# Binder design against a Bacteroidota transporter

The target was a transporter from Bacteroidota, possibly a single domain of it.

Target sequence: MVSNDPLHGKTLEMILTQLVDHYGWPELGNRIRINCFISNPSIKSSLTFLRKTPWARQKVETLYVRMLKNRG

Starting binder: SEEELEELGGLEGMSREERIAALKDAAFAFAMAIYEGEHSLSEYVSMFVETVRNEGFSAEAFFNATRRALKKQGLSNLISLLKIIYLRAKRALA

Predicted starting complex, target first:
């Protein structure tokens, strides 16, 4: 049967903001090794990189879904 | 006029420095993805091709930047895998 998409209605900005709120930049950068999370991190620079790099965006979305499952 | 040139540059182009930074950021991320080892060879090839197409890098520039990132991280043992990825990516891009 049809299952709900946990990313439904979520923009990349909303996803990233919630991940940063949950983990903080240092831990996020440890879990996902991309420079925009490690060196002078910001939401703006991270969105720019992730929009251009679908395989990196997929890692972010996967971590987000995992976060949602762990928090209930 | 100069105002039009500035707007066009801001709308379409990146400075040389910005393009170099984008190359290094993508190369670091790809080097780390190779190190993590979570993908098949064909998936790494697809990731390479997608990256150079989306960003407009030359395949050679991205290969060299990724090789430098691997060396800087102490991962020179992965350069042979990167070479295999690059050779397959060149065929896919041809």
């Amino acid at each position: 049967m049809v299952s709900n998409d946990p990313l439904h209605g979520k923009t990349l900005e909303m996803i990233l903001t919630q991940l940063v709120d949950h983990y903080g930049w240092p831990e996020l950068g440890n879990r996902i090794r991309i420079n925009c999370f490690i060196s002078n991190p910001s939401i703006k620079s991270s969105l720019t990189f992730l929009r251009k790099t679908p395989w990196a965006r997929q890692k972010v979305e996967t971590l987000y879904v995992r976060m949602l499952k762990n928090r209930g | 006029s100069e105002e039009e040139l500035e707007e066009l540059g801001g709308l379409e182009g990146m400075s040389r420095e910005e393009r170099i930074a984008a190359l290094k950021d993508a190369a670091f991320a790809f080097a780390m993805a190779i190190y993590e080892g979570e993908h098949s060879l064909s998936e790494y090839v697809s990731m390479f091709v997608e990256t150079v197409r989306n960003e407009g890098f030359s395949a050679e520039a991205f290969f060299n930047a990724t090789r430098r990132a691997l060396k800087k991280q102490g991962l020179s043992n992965l350069i042979s895998l990167l070479k295999i990825i690059y050779l397959r990516a060149k065929r896919a891009l041809a």

All structures and binding outcomes here were predicted by computer, not measured.

Step 1. Against the target, the F30D/E36Q/N54S variant was predicted to perform far worse than the starting design. In binder helix 2, Phe30 had rested against target Trp55 and Glu36 had formed a salt bridge with target Lys59. In helix 3, Asn54 had hydrogen-bonded to the backbone of target Lys52. The variant could not be placed reliably, but a charge beside the tryptophan was one plausible cause.

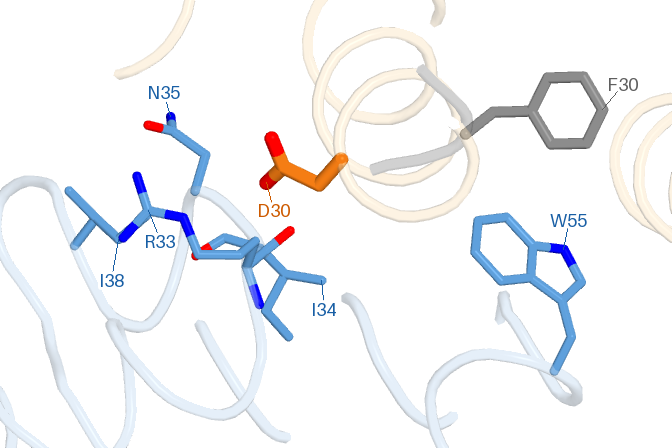
F30D overlaid on the earlier pose, with the old side chain gray, the new one orange and target residues, including Ile34 and Trp55, blue. Each close-up shows one of several predicted models, with close polar atoms joined by dashes; a bond that most other predictions lack is treated as absent in the text.

Step 2. With A29Y/F30V/M32R, all in helix 2, the predicted interaction suffered badly, and no dependable complex emerged. Binder Ala29 had nestled among target Ile34, Phe49 and Trp55, where tyrosine was probably too large. Valine offered target Trp55 less surface than Phe30 had, and replacing Met32 with arginine risked repelling its neighbor, target Arg33.

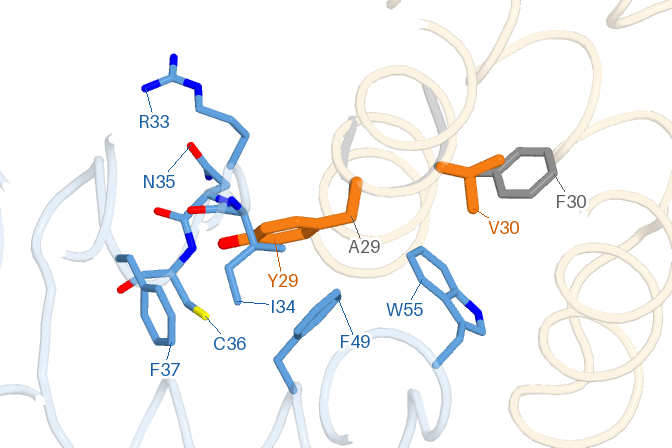
A29Y/F30V overlaid on the earlier pose, with target Ile34, Phe49 and Trp55.

Step 3. For E50M/N54H/E55G, the computed effect on binding was strongly unfavorable. In binder helix 3, Glu50 had lain against target Pro54, while Asn54 and Glu55 had met target Lys52. The new pose was uncertain. Histidine may not have reproduced the asparagine's hydrogen bond, and glycine both removed a side chain and tends to loosen helices.

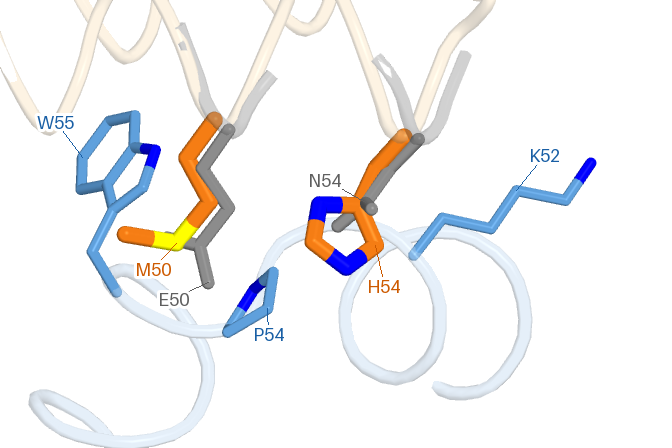
N54H/E50M beside target Lys52, Pro54 and Trp55.

Step 4. The E50Q/E55Y/K72R variant was predicted to outperform the starting design, and it became the working design. Binder Gln50 kept the contact with target Pro54. Binder Tyr55 lay along target Lys52, as glutamate had, and added a hydrogen bond to target Thr53. Position 72, in helix 4, made no lasting contact with either side chain. Tyrosine, with a ring and a hydroxyl, was the likeliest contributor, though it was not tested alone.

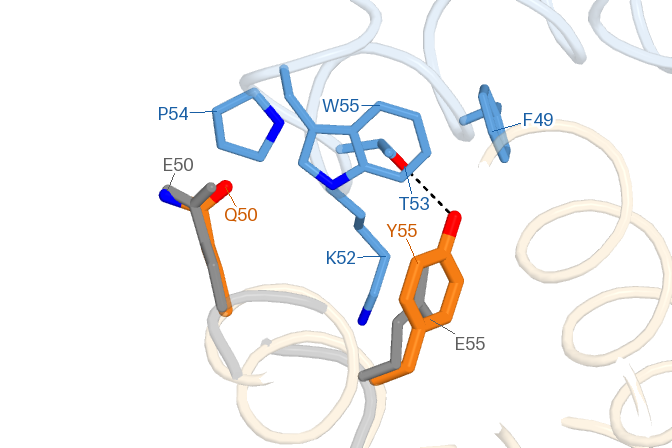
E55Y/E50Q with target Lys52, Thr53 and Pro54.

Step 5. With D25E/F28H/Q50E, the modelled interaction weakened sharply, leaving no trustworthy pose. In binder helix 2, Asp25 had hydrogen-bonded to target Asn35 and leaned on target Phe49, while Phe28 had covered target Ile34, Asn35 and Ile38. Q50E merely restored a starting residue, so suspicion fell on the longer acid and on the polar histidine facing the isoleucines.

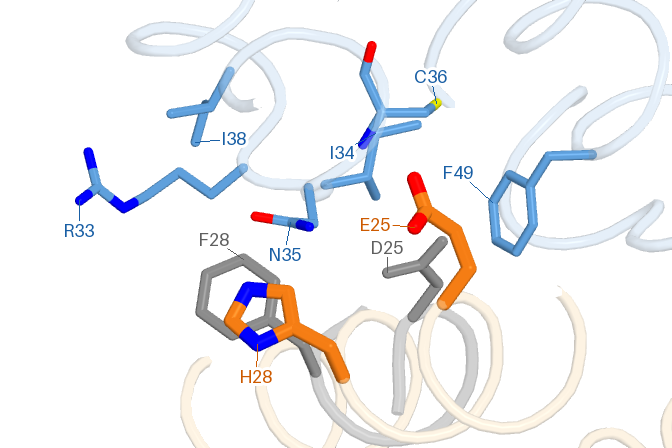
D25E/F28H near target Ile34, Asn35, Ile38 and Phe49.

Step 6. The predicted effect of D25F/A33S/T51R was a large loss of binding, and the variant's position could not be established. Phenylalanine could not supply the hydrogen bond from binder Asp25 to target Asn35. In helix 3, arginine was a bulky, charged replacement for Thr51, which had hydrogen-bonded to target Trp55. Binder Ala33, in helix 2, had only grazed that tryptophan, making serine the mildest change.

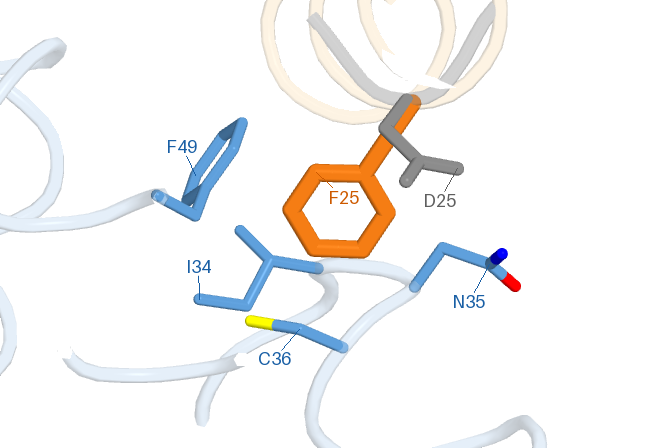
D25F overlaid on the earlier pose, near target Asn35 and Phe49.

Step 7. Against the target, D25E/A33G/Y55K was expected to do far worse than the working design. No credible pose was found. Lysine in place of binder Tyr55 gave up the group that bonded to target Thr53 and would have brought a positive charge near target Lys52. Glycine may also have destabilized helix 2, where the Asp25 contact was again altered.

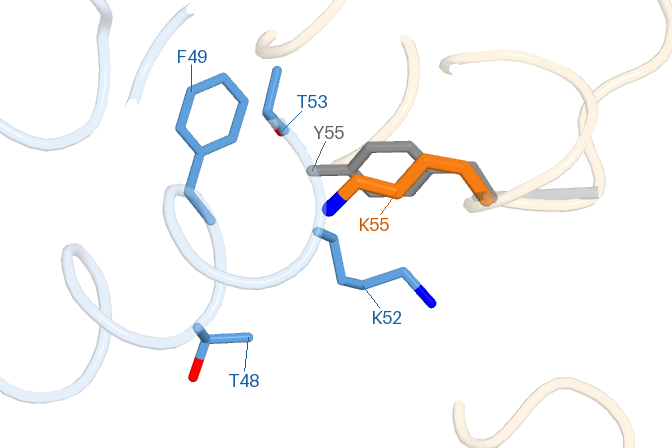
Y55K overlaid on the earlier pose, beside target Lys52 and Thr53.

Step 8. In the A26K/Q50H variant, the computed interaction suffered heavily, with no reliable placement on the target. Binder Ala26, in helix 2, had sat just within reach of target Phe49 and Trp55, an aromatic setting probably ill suited to a long, charged lysine. The share owed to histidine, replacing binder Gln50 against target Pro54, could not be separated.

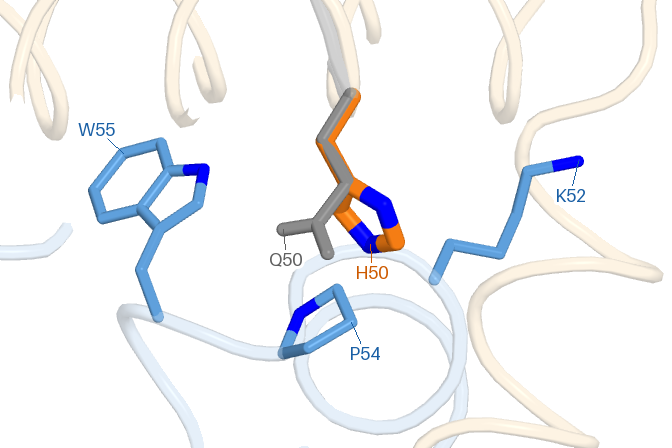
Q50H overlaid on the earlier pose, near target Pro54 and Trp55.

Step 9. For D25Y/M32F, the predicted effect on binding was severely unfavorable, and the complex was poorly defined. Both changes put rings on binder helix 2, replacing the short Asp25 by target Asn35 and the flexible Met32 by target Arg33. As in step 6, an aromatic residue at position 25 may have been too bulky for the spot.

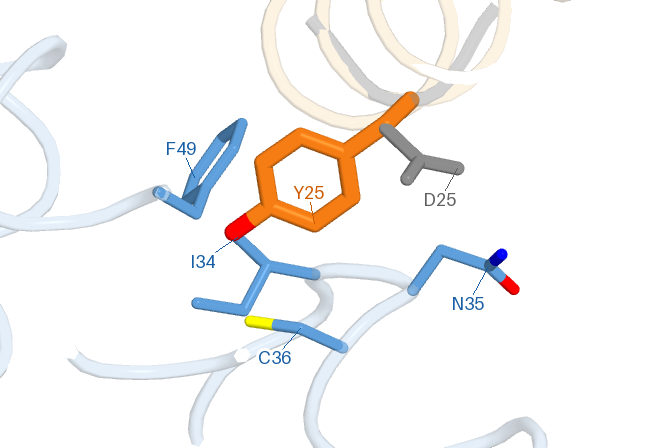
D25Y overlaid on the earlier pose, with target Asn35 and Phe49.

Step 10. The A22E/A33S/K83E variant performed better in the prediction and became the working design. In helix 2, binder Ala22 had made no regular contact, whereas Glu22 formed a salt bridge with target Lys52. Binder Ser33 brushed target Trp55 as alanine had, and position 83, in helix 5, stayed clear of the target. The new charge pair was a plausible, though not isolated, source of the gain.

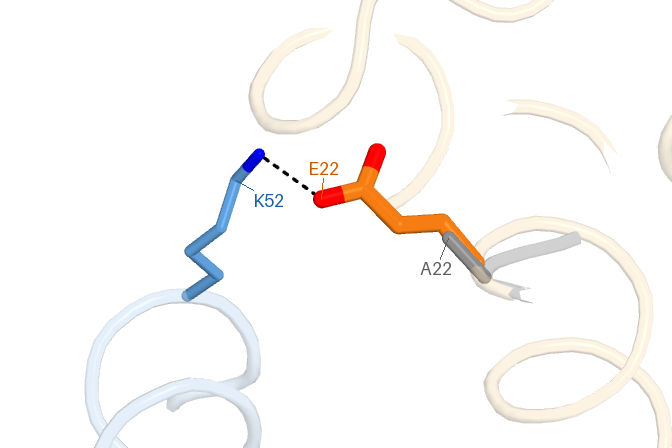
A22E beside target Lys52.

Step 11. With E22S/A26V/E36Q, the predicted interaction was essentially unaffected, and the working design was kept. Binder Ser22 lost the salt bridge to target Lys52. Val26 met target Phe49 and Trp55 more fully than alanine had, while binder Ala29 lost touch with Phe49. Binder Gln36 hydrogen-bonded to target Lys59, whose salt bridge passed to binder Glu38. Gains and losses may have cancelled, and E36Q now looked an unlikely sole cause of the step 1 result.

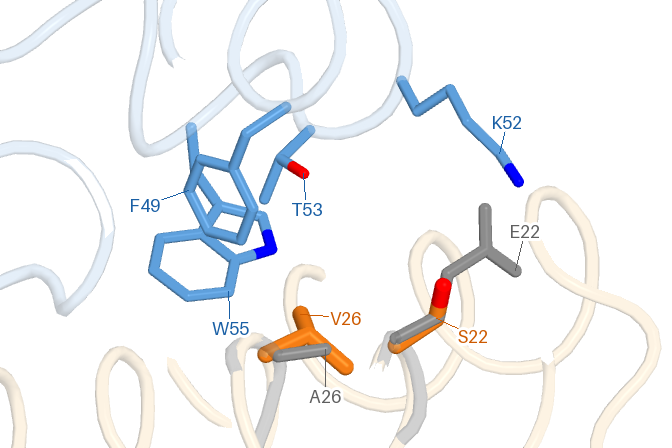
A26V/E22S with target Phe49, Lys52 and Trp55.

Step 12. The modelled effect of E36I/N54S/Y55S on binding was very unfavorable, and the pose was too uncertain to interpret. Isoleucine at binder position 36 could offer target Lys59 neither a charge nor a hydrogen bond. The serines were probably too short to stand in for binder Asn54 and Tyr55 along target Lys52 and Thr53.

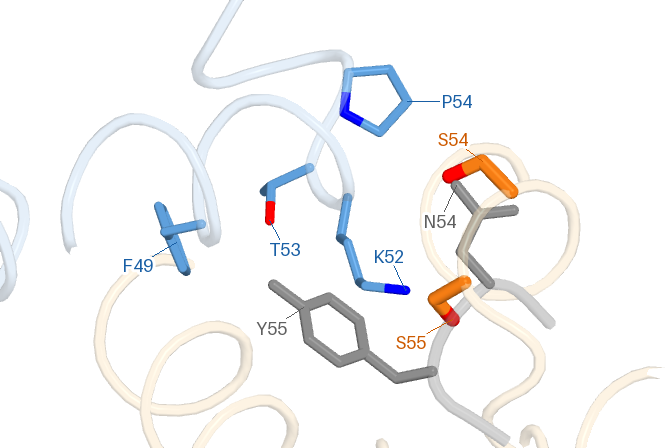
N54S/Y55S near target Lys52, Thr53 and Pro54.

Step 13. The D25E/E36D variant was predicted to perform far below the working design, and the binder shifted on the target. Binder Glu25 still touched target Phe49 but lost the hydrogen bond to target Asn35. Binder Asp36 no longer held target Lys59. Both changes preserved charge and altered length by a single carbon, suggesting that reach mattered at one or both positions.

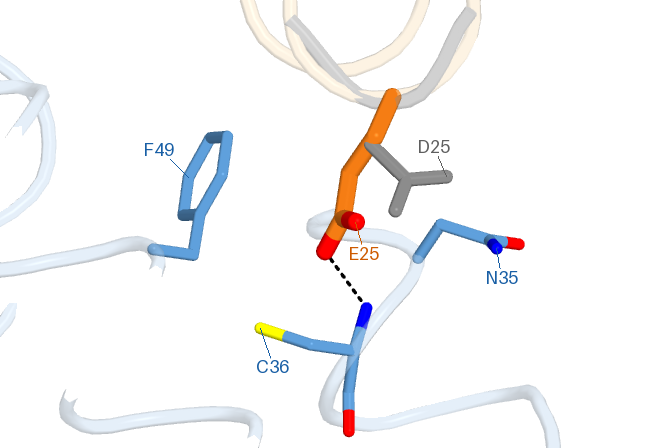
D25E with target Asn35 and Phe49.

Step 14. With A26L/N54Q, the predicted interaction deteriorated greatly. Binder Leu26 pressed against target Phe49 but no longer met Trp55. Binder Gln54 only skimmed target Lys52, without the backbone hydrogen bond. Nearby, binder Asp25 traded packing with target Phe49 for packing with Asn35, and binder Phe28 reached target Arg33. Leucine may have exceeded the room that valine had fitted, or the lost hydrogen bond may have been decisive.

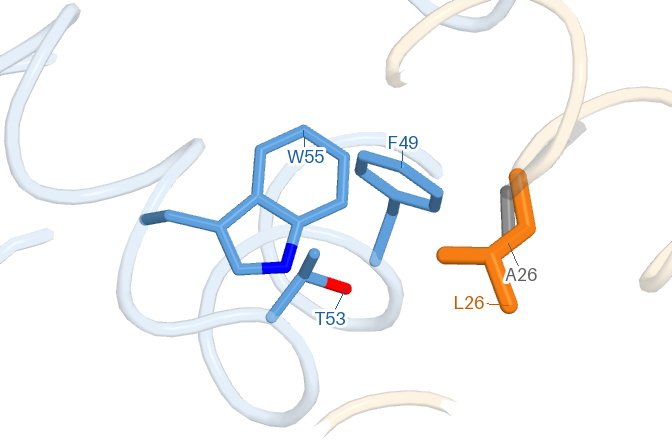
A26L among target Phe49, Thr53 and Trp55.

Step 15. For E22D/A29E, the computed effect on binding was steeply negative, with no convincing pose. Aspartate shortened the binder's reach toward target Lys52, but step 11 had shown that this salt bridge could be spared in at least one setting. The likelier problem was replacing binder Ala29 with a larger, charged residue amid target Ile34, Phe49 and Trp55.

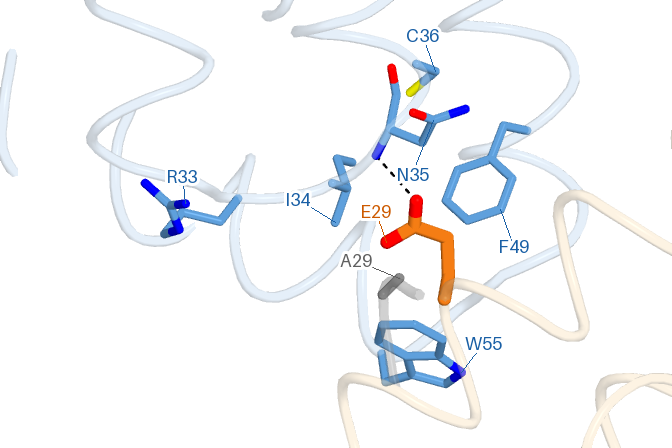
A29E near target Ile34, Phe49 and Trp55.

Step 16. Against the target, F28K/A29D/M47K was predicted to fare far worse than the working design, and it could not be positioned with confidence. Binder Phe28 and Ala29 had covered the patch around target Ile34, and Met47, in helix 3, had lain against target Trp55. Each became charged, and burying charges against such nonpolar surfaces is usually costly.

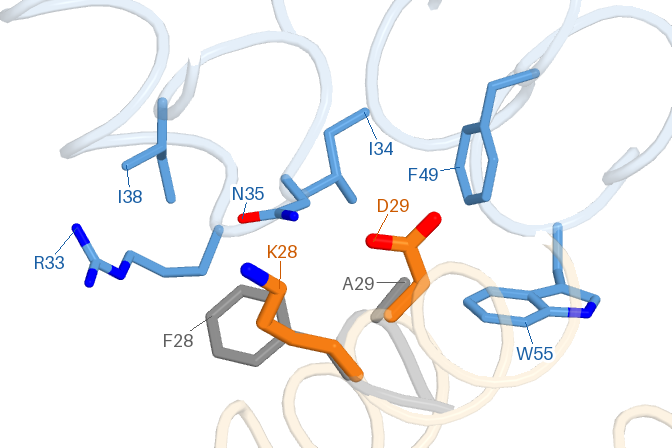
F28K/A29D overlaid on the earlier pose, with target Ile34, Ile38, Phe49 and Trp55.

Step 17. In the E22A/D25E/F28H variant, the modelled interaction again suffered greatly, and no clear pose formed. Alanine removed the acid that had paired with target Lys52, though earlier working designs had managed without it. The other changes repeated those of step 5, strengthening the inference that binder Asp25, Phe28 or both were needed around target Asn35.

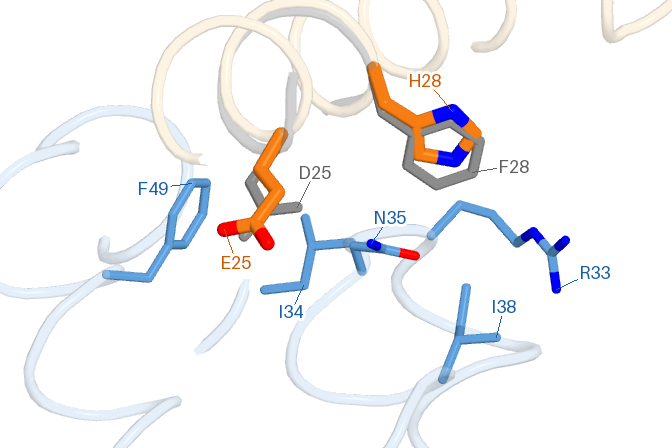
D25E/F28H overlaid on the earlier pose, near target Ile34, Asn35 and Ile38.

Step 18. The predicted effect of S33A/Q50V on binding was favorable, and the variant became the working design. Binder Ala33, restored to its starting identity, grazed target Trp55 just as serine had. Binder Val50 made only light contact with target Pro54 and Trp55, where glutamine had rested against Pro54. These contacts did not explain the gain, although alanine generally stabilizes helices better than serine does.

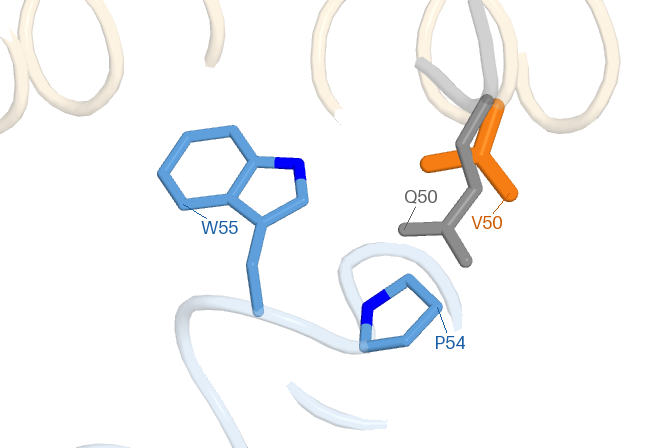
Q50V beside target Pro54 and Trp55.

The design from step 18 was the best overall. It carried A22E/E50V/E55Y/K72R/K83E, had a confidently modelled interface and was predicted to bind far better than the starting design.

Final binder: SEEELEELGGLEGMSREERIAELKDAAFAFAMAIYEGEHSLSEYVSMFVVTVRNYGFSAEAFFNATRRALKRQGLSNLISLLEIIYLRAKRALA

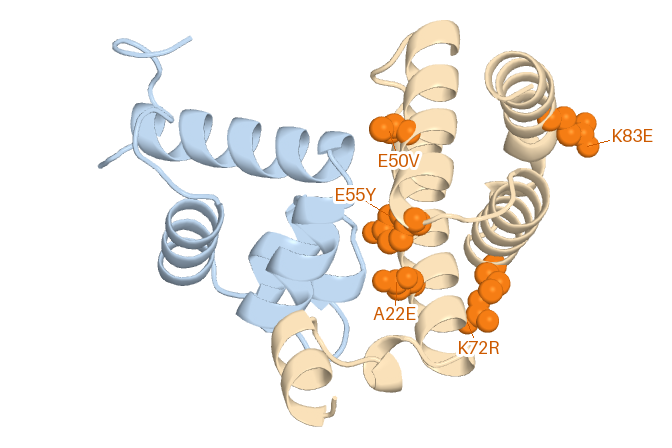
The whole final complex, with the target pale blue, the binder pale orange and side chains that differ from the start as orange spheres.

For this target, the predictions favored a nonpolar center built from binder helices 2 and 3. Binder Phe28 covered target Ile34 and Ile38, the small Ala29 fitted among target Ile34, Phe49 and Trp55, and Met32 lay against target Arg33. Binder Phe30 and Met47 flanked target Trp55, which also hydrogen-bonded to Thr51 and to the Met47 backbone. Small residues suited binder positions 26 and 33, and position 50 accepted glutamate, glutamine or valine.

Around that center, the predictions favored polar side chains of the right length: binder Asp25 for target Asn35, Asn54 for the target Lys52 backbone, and Tyr55 for target Lys52 and Thr53. Glutamates at binder positions 22 and 36 paired with target Lys52 and Lys59, although one variant lacking both held level. Binder Arg19 remained close to the like charge of target Lys52 and was never varied.

Since changes always came in groups, the warnings rest on inference. The predictions argued against charges in the nonpolar center, bulk at binder position 29, glycine in the contact helices, and any of the tested replacements for Asp25 or Asn54, even those only one carbon longer.